Q: A proline stands near the start of a helix at this site, with histidines and glycine-rich loops nearby. The target is a dinitrogenase iron-molybdenum cofactor protein from Slackia, and the binder is an 84-residue minibinder.

Target: MTETIAIPYDNGNIDQHFGHAAQYKIYDVENGAITASRVIEDEGEGHARKIATMLGLGVTTVICGGIGMPAIEGMQKKDVEIYTSISGDADEAVKKYLSGDLPHIIKGHTHGAGGCHHEH

Starting binder: SYYLYGLDLSNITVEYEGEEITLTTTSESVEEVYDSDYDMYVERHRFLARDENGDLFELTVYVFKDENGEYSPDNMLMLAGRIQ

In silico complex, binder last:
């Protein structure tokens, strides 16, 4: 089983602003083990372009901190698994993901909205 | 017929699961959604649509503001999803 994981990246840490991240760390995973990693530059703007870049790299999973709703929906619609609200060391987050210990939280930030989650 | 900032969405070809599909839109809803990546509100349009086989889809279109704060057809994210 192969996976490709992307993390918005800032000097060893998960960049907390997905849409403004200038770098991503890309991990190639085979049979649950990291086989390679690299840092790429991402100088362009816009959700459609960022999603297309992730798909063009073969990314199957994104692990990030803060992220906007259009980007979340775009990743979901393209079958890219997404983990949000994660902070700290990027390499450690990947290790937690591979061991099944990374919280699977999918949240976009909201700004004064009355919550979109309805429970009746 | 559905036009969105000059773009005709009544019969539109979009990408779905790596393939091009042609959708005929039938209804629309719209709401304003906060995009924390750019710290602004944007329009989210949802269209019900059908492909050539009659399968039901949702076409979601995010429309973003240009540098003048105006919604622009040049800054759209279009997402097709099959409705079971």
């Amino acid at each position: 089983m192969t996976e490709t994981i992307a993390i918005p990246y800032d000097n060893g840490n998960i960049d907390q602003h997905f849409g403004h991240a200038a770098q991503y760390k890309i991990y190639d995973v085979e049979n649950g083990a990291i086989t390679a990693s690299r840092v790429i530059e991402d100088e362009g703007e816009g959700h459609a372009r960022k999603i297309a870049t992730m798909l063009g790299l073969g990314v199957t999973t994104v692990i990030c901190g803060g992220i906007g709703m259009p980007a979340i929906e775009g990743m979901q619609k393209k079958d890219v698994e997404i983990y949000t609200s994660i902070s700290g060391d990027a390499d450690e987050a990947v290790k937690k993901y591979l061991s099944g210990d990374l919280p699977h939280i999918i949240k976009g930030h909201t700004h004064g909205a009355g919550g979109c989650h309805h429970e009746h | 017929s559905y036009y969105l900032y000059g773009l005709d969405l009544s019969n539109i070809t979009v990408e779905y699961e790596g393939e091009e599909i042609t959708l005929t839109t039938t209804s629309e809803s719209v709401e304003e959604v906060y995009d924390s990546d750019y710290d602004m509100y944007v329009e989210r349009h949802r269209f019900l649509a059908r492909d050539e086989n009659g399968d039901l889809f949702e076409l979601t279109v995010y429309v973003f503001k240009d540098e003048n704060g105006e919604y622009s057809p040049d800054n759209m994210l279009m997402l097709a999803g099959r409705i079971q």

How is each mutant judged?

A: Against the incumbent, the best design so far. Every structure and every effect on binding is a computational prediction, not a measurement.

Q: Binder loop residue N75 makes no steady contact with the target. Does N75D make this a better binder?

A: Yes, it is predicted to, and this mutant becomes the incumbent. The pose shifts, and D75 rests against target G46 and H47, hydrogen bonding to the H47 side chain and the backbone of H47 and A48. Those two residues begin a helix, where exposed amides probably welcome a carboxylate.

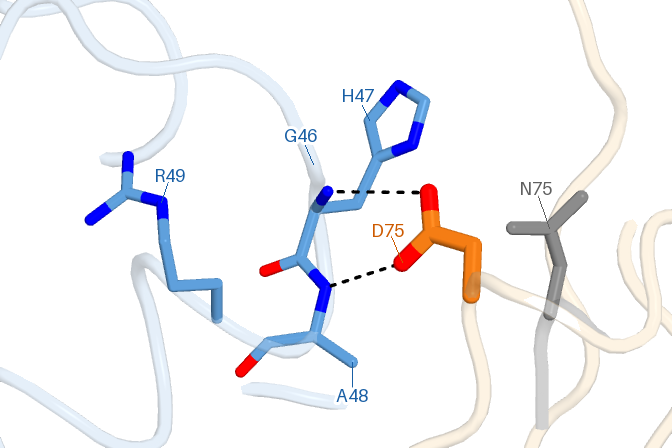
N75D beside target G46, H47, A48 and R49, with the old side chain gray, the new one orange and the target blue. Only one of the repeated predictions is pictured each time, with dashes for its possible hydrogen bonds; only those that persist from model to model count as bonds in the text.

Q: Binder loop residue F64 lies against target H47, A48 and P70. Explain what F64V does to binding.

A: It severely impairs predicted binding. V64 has no steady contact, probably because valine is too short to bridge the two target helices.

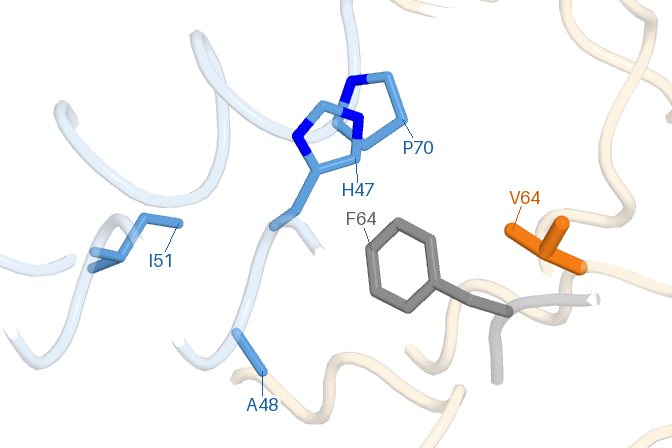
F64V beside target H47, A48, I51 and P70.

Q: E15, on the binder's first strand, forms a salt bridge with target K78. True or false: E15R would boost affinity.

A: False; predicted affinity drops sharply, and no reliable pose emerges. Reversing the charge likely turns attraction to the lysine into repulsion.

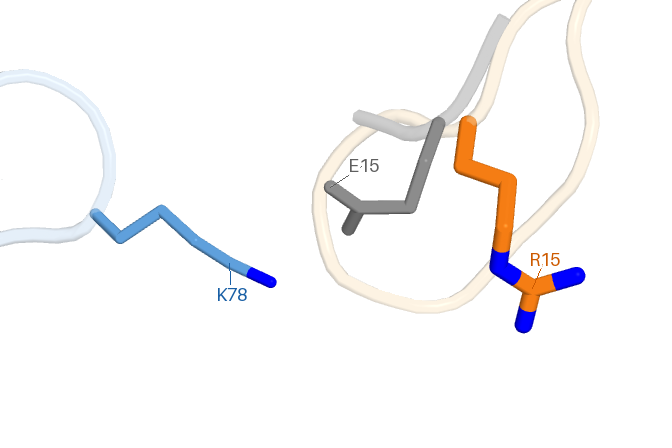
E15R overlaid on the earlier pose, near target K78.

Q: V42, on the binder's third strand, only grazes target P70. If V42R were made, would binding suffer?

A: Yes, it is expected to suffer badly, and the binder cannot be placed with confidence. There may be no room there for a long, charged side chain.

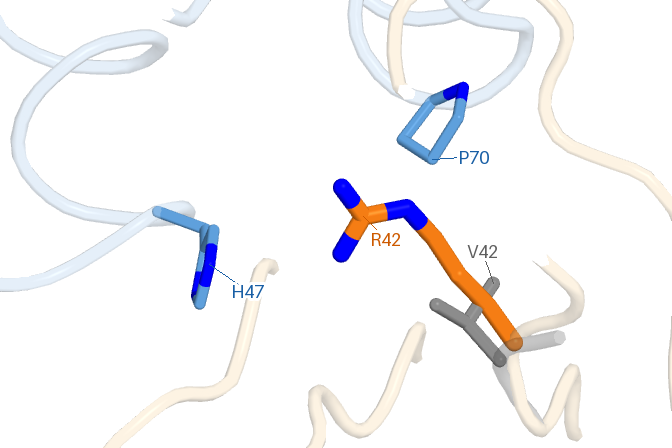
V42R overlaid on the earlier pose, near target H47 and P70.

Q: Binder loop residue Y38 touches target G19, H20 and H47 and hydrogen bonds to the G19 backbone. Is Y38D harmful or helpful?

A: Neither; it is predicted to be roughly neutral, so the incumbent stays. D38 hydrogen bonds to target H20 and H47, which may offset losing the ring.

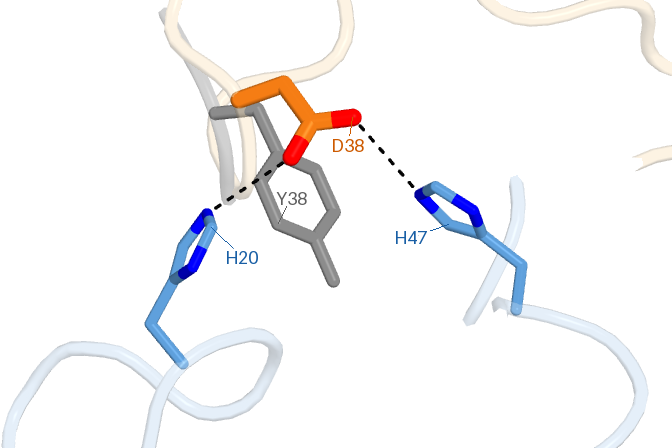
Y38D beside target H20 and H47.

Q: Binder R46, on strand three, pairs with target E73 but sits near the like-charged K77. Binder L79, on strand five, covers target E73, G74 and K77. Do R46K and L79N together make a better binder?

A: No, a far worse one by prediction, with no dependable pose. Altered salt bridge geometry or lost hydrophobic packing could be responsible; the two changes cannot be separated.

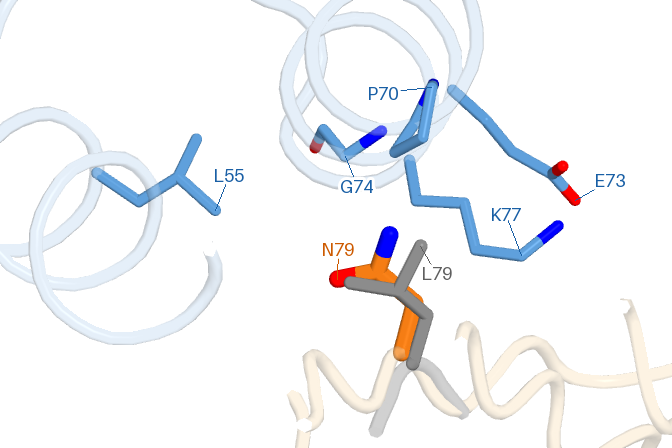
L79N overlaid on the earlier pose, near target E73, G74 and K77.

Q: T60, on the binder's fourth strand, brushes target E73 and K77. Explain what T60R does.

A: It greatly impairs modelled binding and leaves the pose uncertain. Arginine could in principle pair with target E73, but it may crowd the interface or repel target K77.

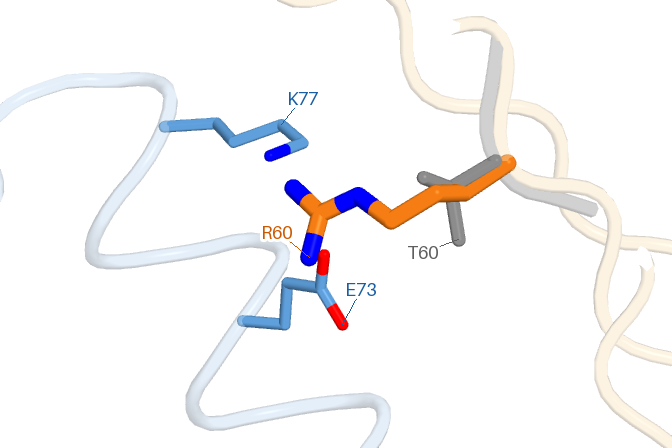
T60R overlaid on the earlier pose, near target E73 and K77.

Q: Binder loop residue D37 hydrogen bonds to the backbone of target F18, G19 and G68, while binder F64 contacts target H47, A48 and P70. True or false: D37F with F64L would boost affinity.

A: False; computed affinity falls steeply, and no convincing complex forms. Phenylalanine cannot make those side-chain hydrogen bonds and leucine offers less surface than a ring, so either change may contribute.

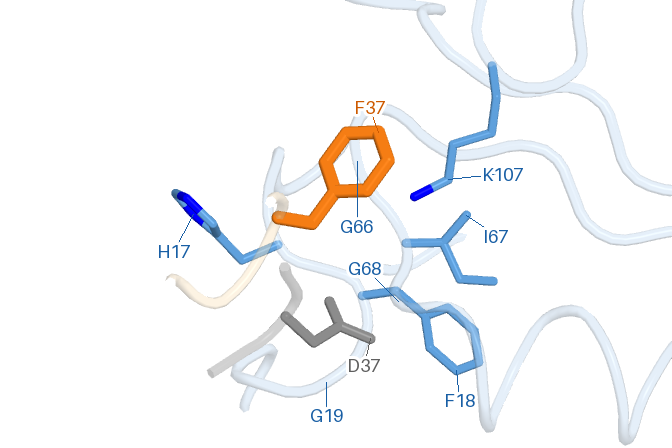
D37F overlaid on the earlier pose, near target F18, G19, I67 and G68.

Q: On the binder's fifth strand, M76 skims target A48, and L79 lies along target E73, G74 and K77. With M76I and L79S, would binding suffer?

A: Yes, predicted binding would suffer. I76 still skims target A48, but S79 reaches only target K77. Lost leucine packing is a plausible cause, though neither change is isolated.

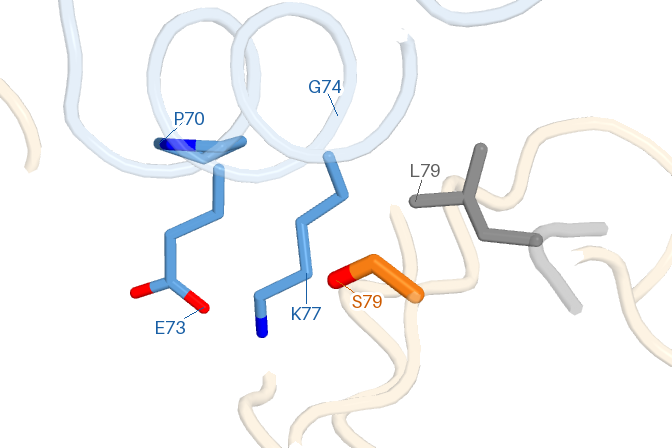
L79S beside target P70, E73, G74 and K77.

Q: Binder R46 has its salt bridge to target E73, and binder loop residue K65 hardly reaches target H47. Is R46Q with K65Y harmful or helpful?

A: Very harmful in the prediction, which gives no trustworthy pose. Losing the salt bridge could explain it, but the tyrosine may share the blame.

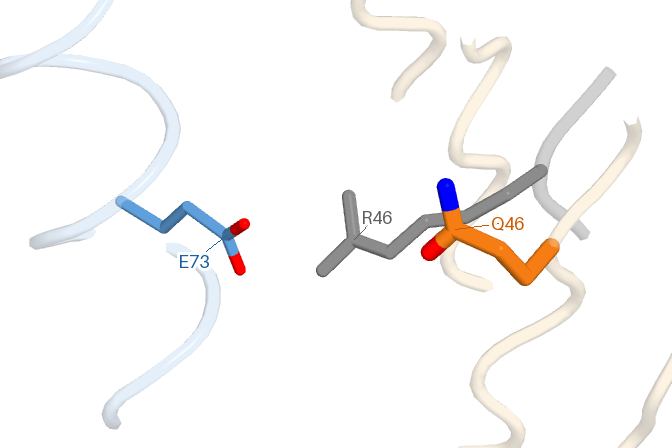
R46Q beside target E73.

Q: Binder Y38 contacts target G19, H20 and H47. Binder Y62, on strand four, sits on target P70 and E73 and hydrogen bonds to the latter. Do Y38S and Y62F make a better binder?

A: Yes, they are predicted to, and both pass into the incumbent. S38 touches target H47, while F62 meets target M69, P70 and E73. New salt bridges join binder R44 to target E73 and binder E58 to target K77. Better charge pairing may help, but this mutant alone cannot show which change matters.

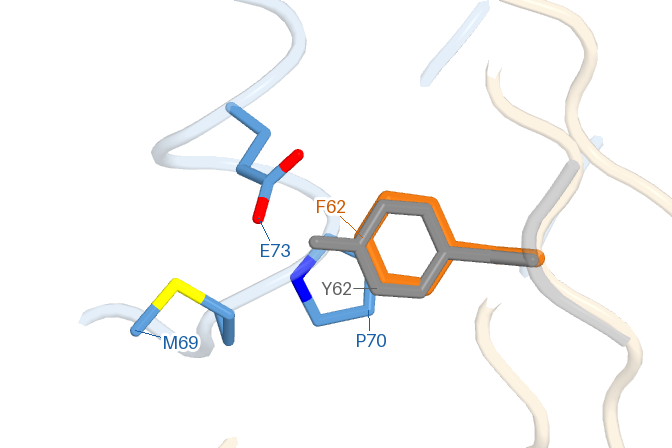
Y62F beside target M69, P70 and E73.

Q: G81, on the binder's fifth strand, is just within reach of target K77. Explain what G81E does.

A: It leaves predicted binding about unchanged and is not kept. E81 lies against target K77 and forms a salt bridge, perhaps adding little because binder E58 already pairs with that lysine.

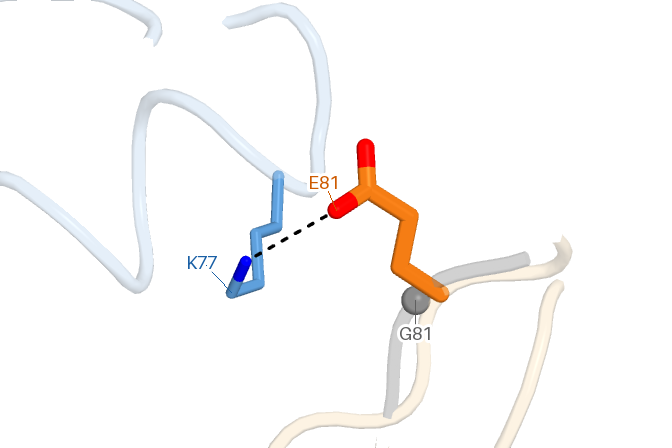
G81E beside target K77.

Q: Binder D37 still bonds to the backbone of target F18, G19 and G68. True or false: D37F alone would boost affinity.

A: False; expected affinity goes down. The ring settles against target H17, G66, I67 and G68, but that packing apparently cannot replace the hydrogen bonds.

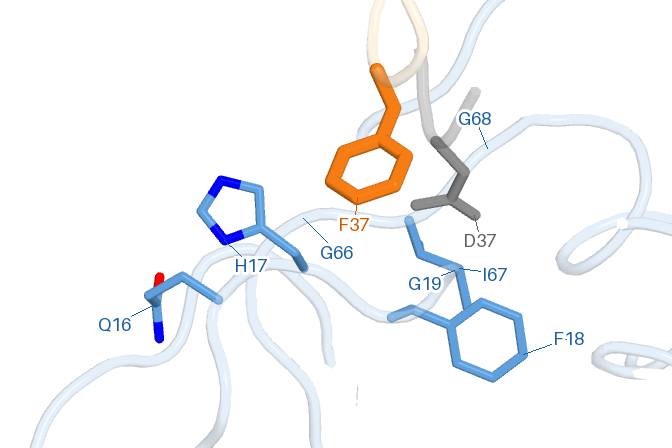
D37F beside target H17, G66, I67 and G68.

Q: Binder F62 rests on target M69, P70 and E73. If F62Y restored the tyrosine, would binding suffer?

A: No, it is predicted to hold steady, and the incumbent keeps F62. Y62 regains its hydrogen bond to target E73, while its contact with target M69 and binder R44's salt bridge disappear, perhaps an even trade. That suggests Y38S mattered more to the earlier gain, though its contacts do not show why.

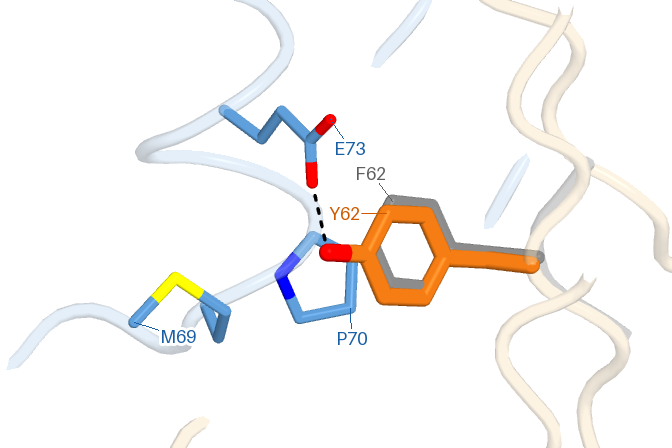
F62Y beside target M69, P70 and E73.

Q: Binder D37 links two target loops through the backbone of F18, G19 and G68. Is D37S harmful or helpful?

A: Harmful, according to the prediction. S37 keeps only the bond to target G68. As with phenylalanine, what seems to be missing is a carboxylate that engages both loops.

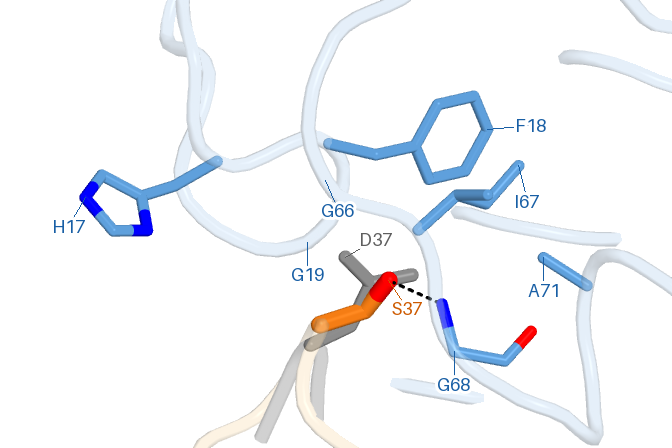
D37S beside target F18, G19, I67 and G68.

Q: The ring of binder F62 covers target M69, P70 and E73. Does F62Q make a better binder?

A: No, it is modelled as a far worse one, with no reliable placement. Since tyrosine and phenylalanine both serve, this patch probably needs a broad ring, which flexible, polar glutamine lacks.

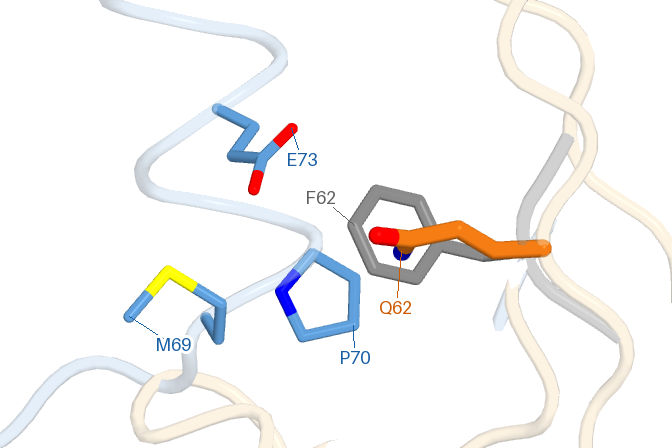
F62Q overlaid on the earlier pose, near target M69, P70 and E73.

Q: Binder loop residue L9 has no lasting contact with the target. Explain what L9I does.

A: It enhances predicted binding and joins the incumbent. I9 has no lasting contact either, so the contacts do not explain the gain.

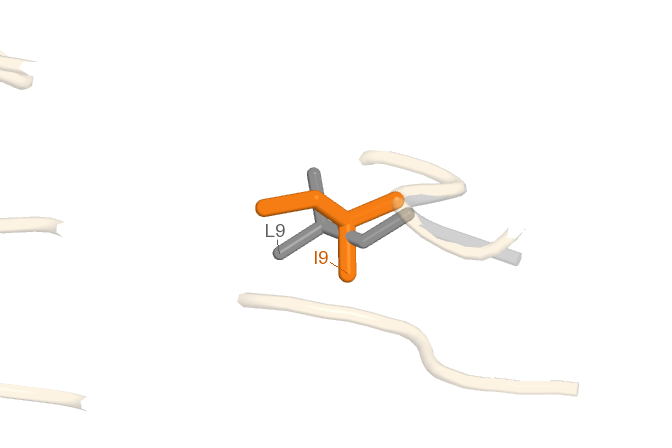
L9I, with no target residue close enough to draw.

Q: Which design comes out best overall?

A: The one carrying L9I, Y38S, Y62F and N75D. It is predicted to bind far better than the starting design, with a confidently modelled interface.

Final binder: SYYLYGLDISNITVEYEGEEITLTTTSESVEEVYDSDSDMYVERHRFLARDENGDLFELTVFVFKDENGEYSPDDMLMLAGRIQ

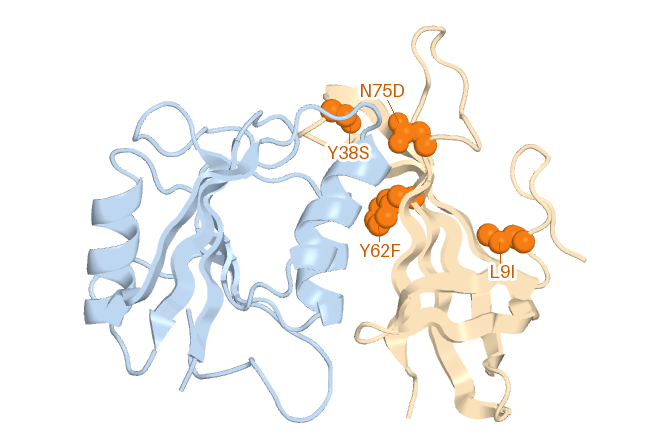
The final complex, with the target pale blue, the binder pale orange and the changed side chains as orange spheres.

Q: What does this target want from a binder?

A: The predictions favor two binder aspartates facing exposed backbone: D37 at the target loops carrying F18, G19 and G68, and D75 at the helix beginning with target H47. Around target P70 they favor aromatic rings, with phenylalanine at binder position 64 and phenylalanine or tyrosine at 62. Binder L77 and L79 extend that packing, though neither is changed alone. Complementary charges complete the interface: binder E15 with target K78, binder R44 and R46 with target E73, and binder E58 with target K77. A small serine suffices at binder position 38.

On the binder, the predictions argue against arginine at 15, 42 or 60, against giving up the rings at 62 and 64, and against trading the carboxylate at 37 for a ring or a lone hydroxyl.